The target is a DUF3969 family protein from Staphylococcus.

Target sequence: MIAFENKLEIEKFSLITIYGLFKQVNLGLISIENAERMFFSPYIMGELKKYNVRQDIIDLVHEGTELEDFEAFNISVEKETDRLIKQTEKLLLEYKNVEFTEEKLTEFIIKKEISPE

Starting minibinder sequence: NGDDEEEEKMELMMGGLQNAYAGATQTIQAYEENPGDEEALEIAREIQREALQMIQQLKRAMQ

A model of the two together, with the target as the first chain:
Amino acid sequence: MIAFENKLEIEKFSLITIYGLFKQVNLGLISIENAERMFFSPYIMGELKKYNVRQDIIDLVHEGTELEDFEAFNISVEKETDRLIKQTEKLLLEYKNVEFTEEKLTEFIIKKEISPE
Amino acid sequence: NGDDEEEEKMELMMGGLQNAYAGATQTIQAYEENPGDEEALEIAREIQREALQMIQQLKRAMQ
Repeated sequence: MIAFENKLEIEKFSLITIYGLFKQVNLGLISIENAERMFFSPYIMGELKKYNVRQDIIDLVHEGTELEDFEAFNISVEKETDRLIKQTEKLLLEYKNVEFTEEKLTEFIIKKEISPE
Repeated sequence: NGDDEEEEKMELMMGGLQNAYAGATQTIQAYEENPGDEEALEIAREIQREALQMIQQLKRAMQ
């Protein structure tokens, strides 16, 4: 129950982040290395697996980790990110009605005051 | 040190949301110059709105 509630919000947040990183790499506005530091890493894939995130979302992160291979072999990163953006958009449509819980965001965002002794 | 870890997580989330907002904005601008994929435009508008909302919530928490 707890994992299920976080799962949908984690999935939607991940897709939003993946969308933005693919777009900015596609436009040449961030490097592939920066995108890897932000989200396209085996560490993030492991975290998503811990929350039982859908495999096709984890697969998008994995595709992001492979972009540097395309660049190294002079394969069009622009063309590949165009394809990956379309895949990400298709998945985002499934989350159109998922809302981020304002109560949870507020709890994370607003730090509780710590009473000193 | 628990507080430092939460702040670092919030900064990573902020970075991801800012990139999503920028990417969505650029998609909307590209559609205005060369209309074509209405479904992609609708998605970009949704992402722009939701990313901005979450950015504003995170900024308040980080102050």

All structures and binding outcomes described here are computed predictions, not measurements.

## Mutant 1

K9I+I43V is predicted to bind far better than the starting design and becomes the reference. On binder helix 2, Val43 keeps the packing of Ile43 against target Glu89, Leu92 and Leu93. On helix 1, Ile9 grazes target Phe108, whereas Lys9 has no stable partner. Binder Glu42 gains contact with target Leu93, although binder Glu39 approaches the like-charged target Glu89. These small changes do not readily explain so large a gain.

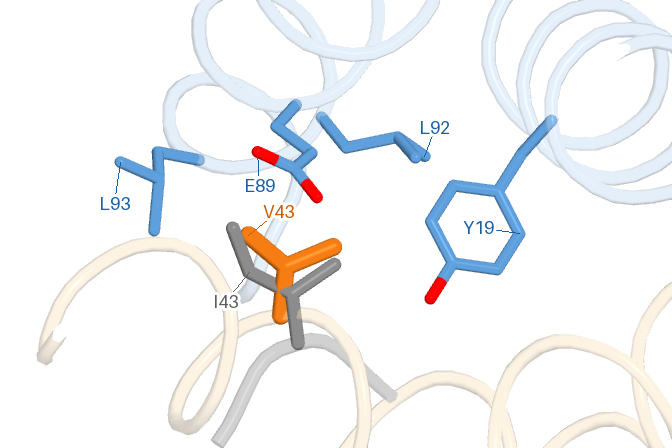
I43V beside target Tyr19, Glu89, Leu92 and Leu93, with the old side chain gray, the new one orange and target residues blue. The close-ups each come from a single predicted structure, whose polar contacts are dashed; the text goes by what most predictions agree on, which may be fewer bonds.

## Mutant 2

With D37E+A44M+I47R, predicted affinity decreases sharply. The mutant cannot be placed reliably on the target. In the reference, binder loop residue Asp37 forms a salt bridge with target Lys86, Ala44 brushes target Tyr19, and Ile47 rests on target Ile16, Tyr19 and Leu92. Burying a charged arginine in that hydrophobic patch is a plausible cause.

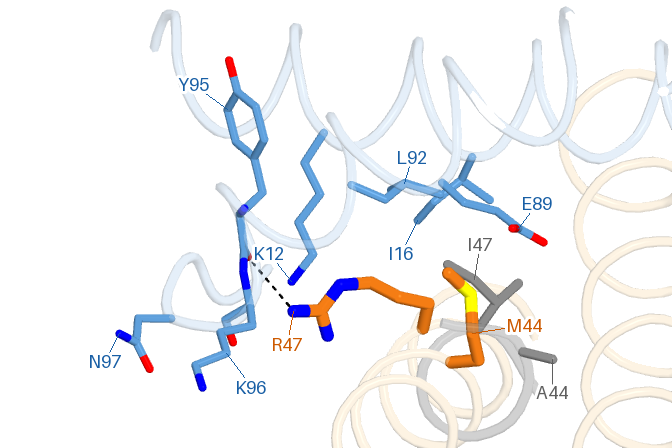
I47R and A44M, with target residues including Lys12, Ile16, Glu89 and Leu92.

## Mutant 3

N19H+Q26H+E50D is predicted to stabilize the complex and is carried forward. On helix 1, His19 keeps the contacts of Asn19 with target Gly20 and Gln24, adds Leu21, Ile30 and Met38, and hydrogen-bonds to Gln24. Binder His26 still meets target Leu27, and Asp50 preserves the salt bridge to target Lys12. The broader packing of the His19 ring may underlie the gain, though no substitution is tested alone.

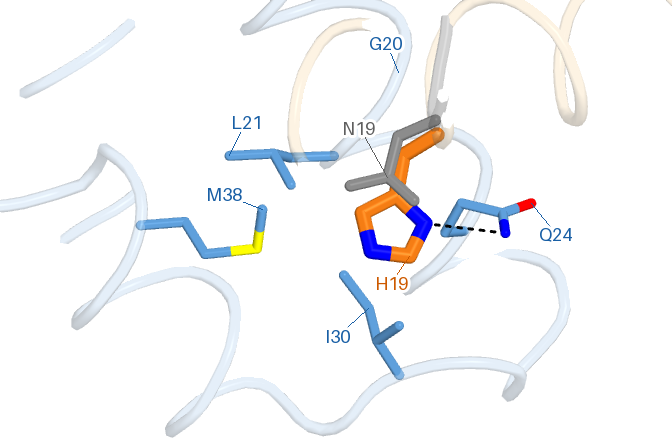
N19H among target Gly20, Leu21, Gln24, Ile30 and Met38.

## Mutant 4

I9G+V43E is expected to be a much weaker binder, and the reference stands. No dependable complex emerges. Binder Ile9 only skims target Lys112, whereas Val43 lies against target Glu89, Leu92 and Leu93. Glutamate there would put a negative charge beside both leucines and an acid, and glycine may also loosen helix 1.

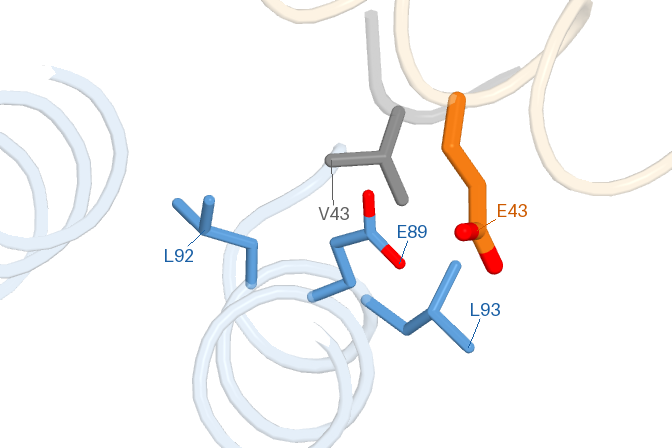
V43E with target Glu89, Leu92 and Leu93.

## Mutant 5

The modelled interface deteriorates severely with E5G+L17R+A44L, leaving the binding mode undefined. In the reference, binder Glu5 and Ala44 make only marginal contact with target Lys112 and Tyr19, respectively, while Leu17 packs against target Phe13. Arginine probably suits this aromatic partner poorly, and leucine at position 44 may crowd target Tyr19.

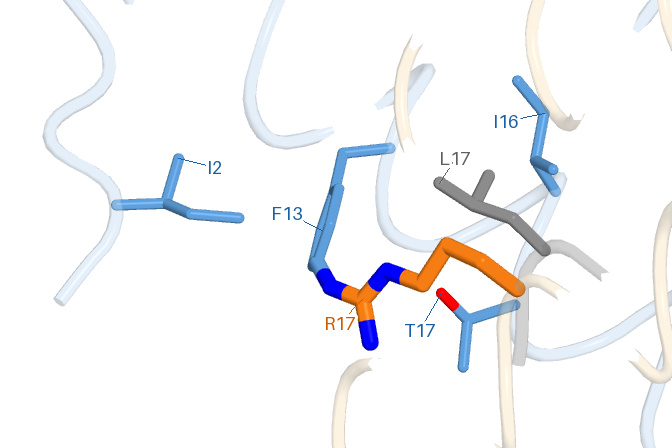
L17R near target Ile2, Phe13, Ile16 and Thr17.

## Mutant 6

G16V+G23E is predicted to bind far worse. Both reference glycines lie on helix 1 and touch the target lightly. In the mutant the binder shifts: Val16 meets target Gly20, Leu21, Gln24 and Met38, while Glu23 just reaches target Lys23 and Leu27. Binder Glu8 gains a salt bridge to target Arg37, but Met13 and Leu17 both leave target Phe13. The added bulk appears to displace the helix.

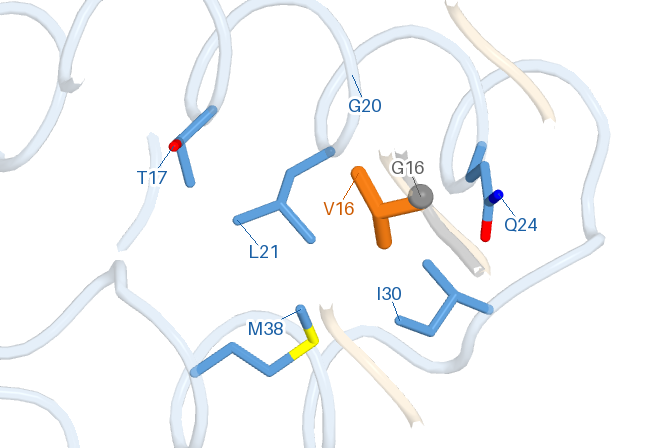
G16V, with the old binder superposed on the new pose, beside target Thr17, Gly20, Leu21, Gln24, Ile30 and Met38.

## Mutant 7

E6D+I47Y is predicted to destabilize the complex greatly. No trustworthy arrangement is found. Binder Glu6 has only a glancing contact with target Glu113, so suspicion falls on position 47, where a rigid tyrosine ring may not fit the space among target Ile16, Tyr19 and Leu92.

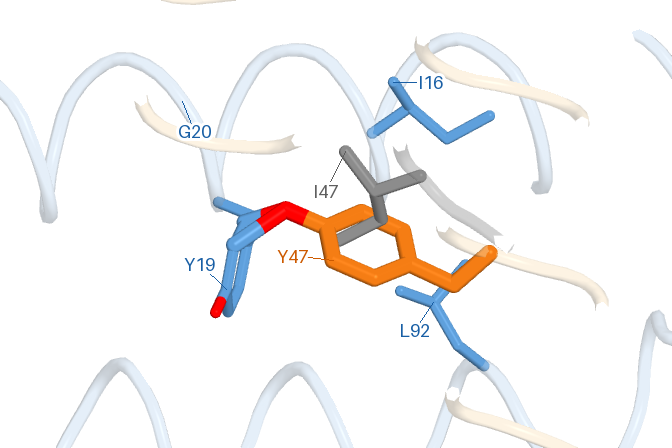
I47Y with target Ile16, Tyr19, Gly20 and Leu92.

## Mutant 8

M54I+A61L leaves predicted affinity about the same and is not retained. On helix 2, Met54 contacts target Ile16 and Phe100, while Ile54 contacts Phe100 and Leu105. Binder Leu61 reaches target Glu102 and Thr106, where alanine has no lasting contact. The extra packing near the helix end brings no evident net benefit.

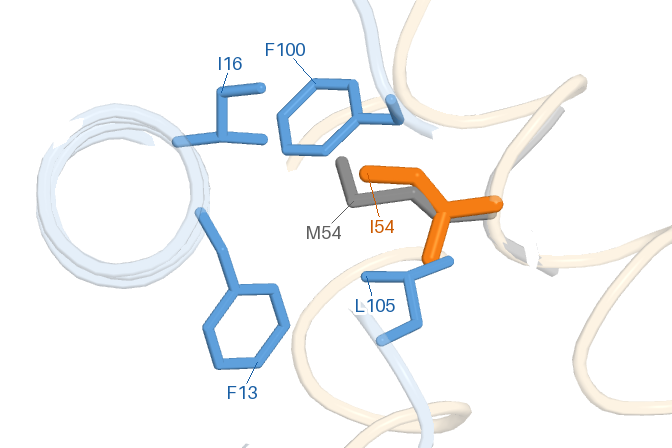
M54I beside target Phe13, Ile16, Phe100 and Leu105.

## Mutant 9

For I9D+M10Q+G23N, predicted affinity decreases steeply, and the binder's placement is uncertain. Binder Ile9 and Met10 contribute little direct contact in the reference, but Gly23 lies close to target Tyr19, Lys23 and Gln24. As with glutamate in mutant 6, there may be too little room for a side chain.

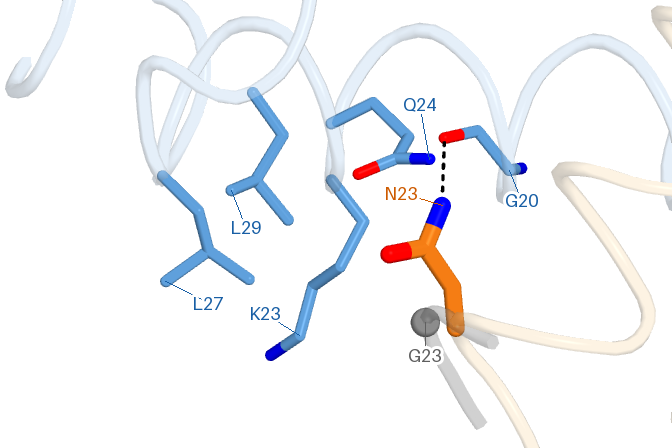
G23N with target Gly20, Lys23, Gln24, Leu27 and Leu29.

## Mutant 10

With G16Q+M54L the modelled interface improves, and this mutant becomes the reference. Where binder Gly16 scarcely reaches target Thr17 and Met38, Gln16 packs against both and hydrogen-bonds to the Met38 backbone. Binder Leu54 keeps target Phe100 but gives up Ile16, and His19 loses target Gly20 and Ile30. The flexible glutamine and its amide bond to the target plausibly outweigh these losses. Position 16 can thus hold a side chain, which points to valine's branching or to G23E in mutant 6.

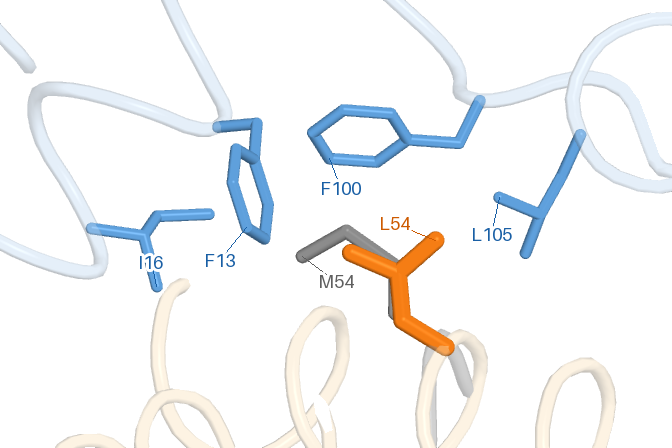
M54L beside target Phe13, Ile16, Phe100 and Leu105.

## Mutant 11

G23K+T27L is expected to be a far weaker binder. It adopts no well-defined position. On helix 1, Thr27 hydrogen-bonds to target Tyr19 and Lys23, which a leucine side chain cannot do. Lysine at binder position 23 would also bring bulk and positive charge next to target Lys23, so either substitution could be responsible.

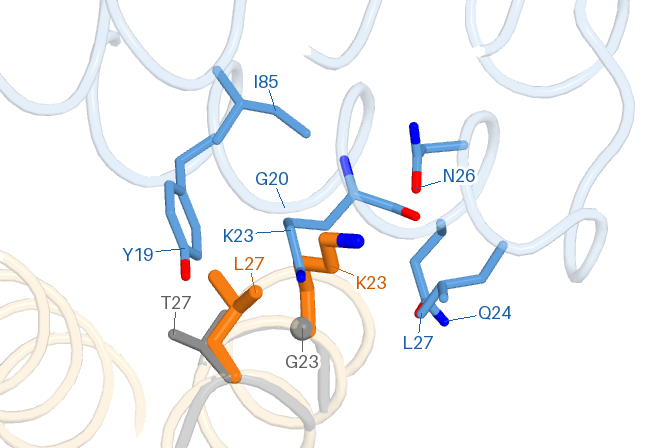
G23K and T27L, superposed on the earlier design's pose, with target residues including Tyr19, Lys23, Gln24 and Leu27.

## Mutant 12

I9W+M13R+A24I is predicted to bind much worse. Binder Trp9 finds target Tyr43 and Lys111, Arg13 keeps the methionine's partner, target Phe13, and adds Phe108 and Ile109, and Ile24 presses on target Tyr19, which Ala24 only brushes. However, binder Thr27 loses its hydrogen bond to target Lys23, and Leu12 leaves target Met38. The larger side chains seem to gain contacts at the expense of better-matched ones.

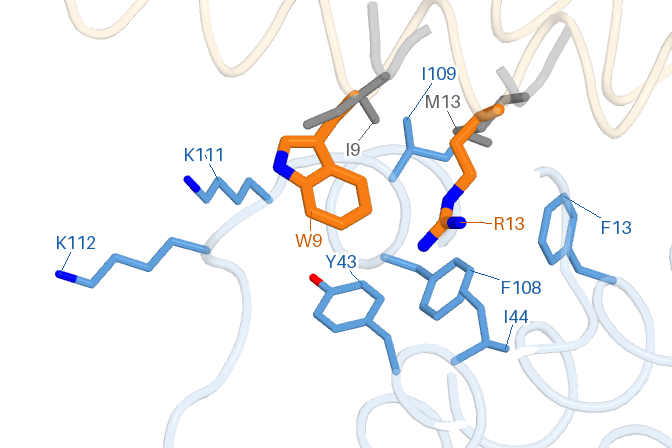
M13R and I9W, with target residues including Phe13, Tyr43, Phe108, Ile109 and Lys111.

## Mutant 13

V43R+L54F is predicted to destabilize the complex severely. No credible bound structure results. Arginine could in principle pair with target Glu89, but it replaces a valine that also packs against target Leu92 and Leu93. Together with mutant 4, this suggests that the site disfavors either charge. Binder Phe54 may also be too large beside target Phe100.

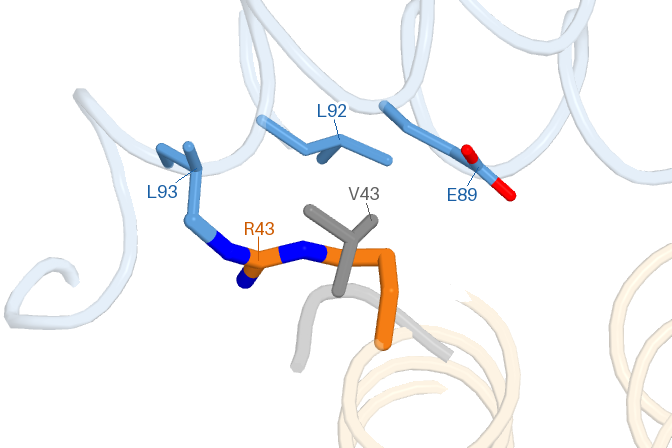
V43R with target Glu89, Leu92 and Leu93.

## Mutant 14

E6D+Q57E is predicted to bind about as well as the reference, which is kept. Binder Asp6 contacts target Glu113, whereas Glu6 skims Lys112. On helix 2, Glu57 retains the glutamine's contact with target Glu102 but loses Leu105. Tolerance of E6D here further implicates I47Y in mutant 7.

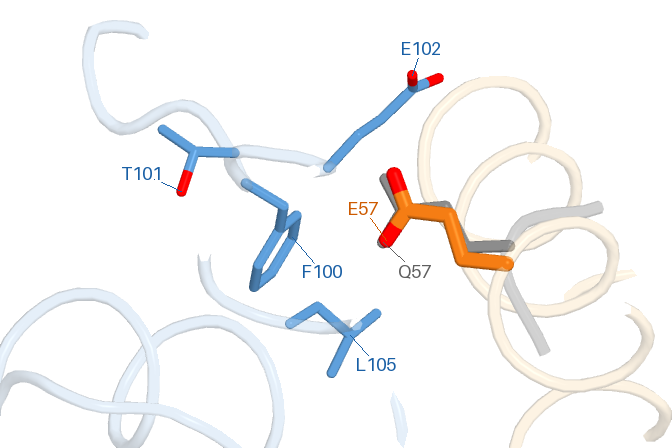
Q57E near target Phe100, Thr101, Glu102 and Leu105.

## Mutant 15

With I47V+L54M, predicted affinity is essentially unchanged, and neither substitution is adopted. The shorter binder Val47 holds target Ile16 and Tyr19 but no longer reaches Leu92. Met54 adds target Phe13 and Leu105 to Phe100, while binder Gln53 loses its hydrogen bond to the Phe100 backbone. These gains and losses may be small or may offset each other.

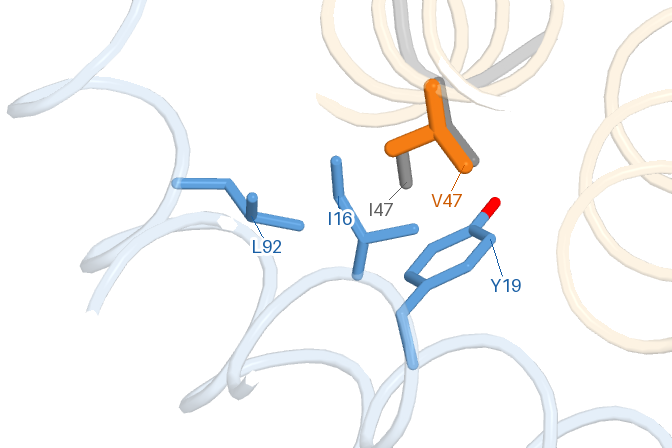
I47V with target Ile16, Tyr19 and Leu92.

## Mutant 16

H19R+A20L+D50N makes the modelled interface deteriorate drastically, with no reliable docking. Each substitution alters an established contact: binder His19 hydrogen-bonds to target Gln24, Ala20 sits against target Ile16, and Asp50 pairs with target Lys12. Asparagine removes the charge of that salt bridge, and the larger helix 1 residues may cause crowding, but the effects cannot be separated.

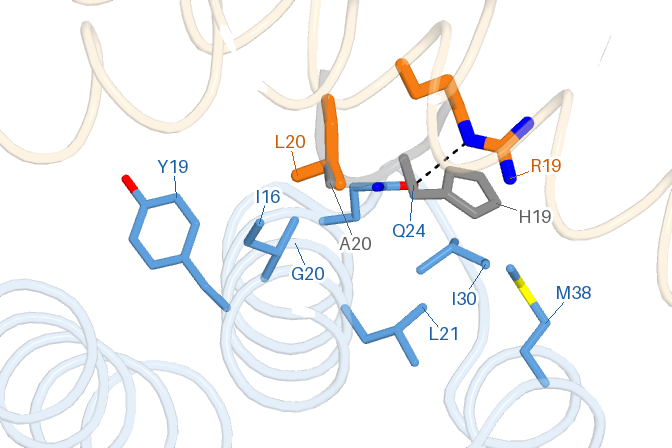
H19R and A20L, with target residues including Ile16, Leu21, Gln24 and Met38.

## Mutant 17

E46Q+I47V is expected to be neither a stronger nor a weaker binder, and the reference stays. Binder Gln46, like Glu46, remains at the margin near target Lys96. Val47 again loses target Leu92, while binder Glu42 gains target Leu93. If I47V is nearly neutral, so probably is L54M in mutant 15, which hints that G16Q drives the gain in mutant 10.

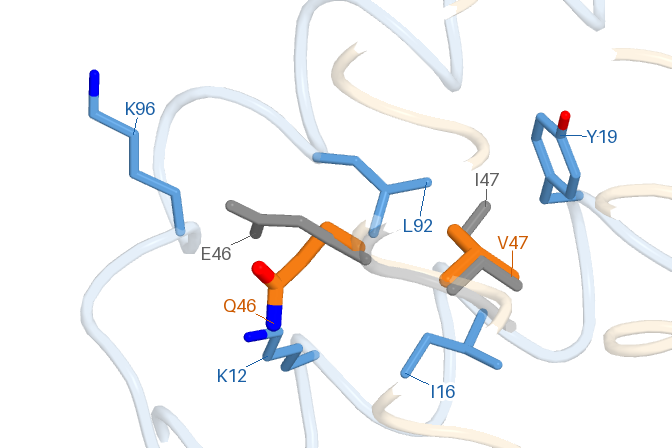
I47V and E46Q with target Lys12, Ile16, Tyr19, Leu92 and Lys96.

## Final design and target preferences

The best design is mutant 10, which carries K9I+G16Q+N19H+Q26H+I43V+E50D+M54L. It is predicted to bind far better than the starting design, with a confidently modelled interface.

Final sequence: NGDDEEEEIMELMMGQLQHAYAGATHTIQAYEENPGDEEALEVAREIQRDALQLIQQLKRAMQ

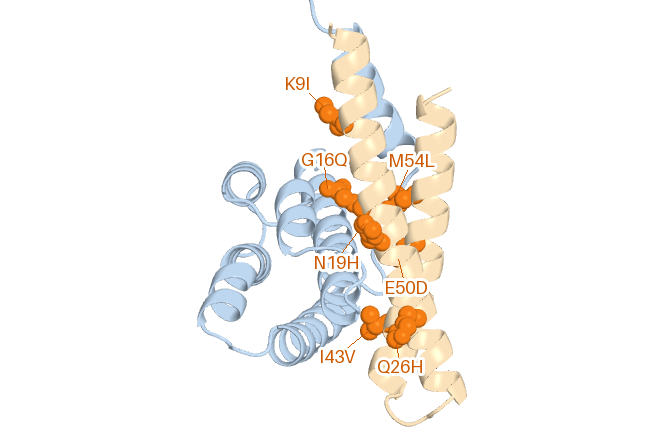
The whole final complex, with the target pale blue, the binder pale orange and side chains that differ from the start as orange spheres.

On binder helix 1, the predictions favor hydrophobic Met13 and Leu17 against target Phe13, and Leu12 against target Met38. They also favor neutral polar side chains that form hydrogen bonds: Gln16 to the target Met38 backbone, His19 to target Gln24, His26 to target Lys23, and Thr27 to target Tyr19 and Lys23. Between these, small Ala20, Gly23 and Ala24 probably let the helix lie close.

On helix 2, the predictions favor medium-sized aliphatic residues: valine at 43 against target Leu92 and Leu93, isoleucine or valine at 47 against target Ile16 and Tyr19, and leucine, methionine or isoleucine at 54 against target Phe100. Around them, binder Asp37 in the loop, Glu42, Asp50 and Arg60 form salt bridges with target Lys86, Lys96, Lys12 and Glu102, respectively.

Because every mutant combines substitutions, rules for single positions remain inferences. The predictions argue against charge at binder positions 13, 17, 43 and 47, aromatic rings at 47 and 54, added bulk at 20, 23, 24 and 44, and peripheral contacts gained at the cost of central packing or hydrogen bonds.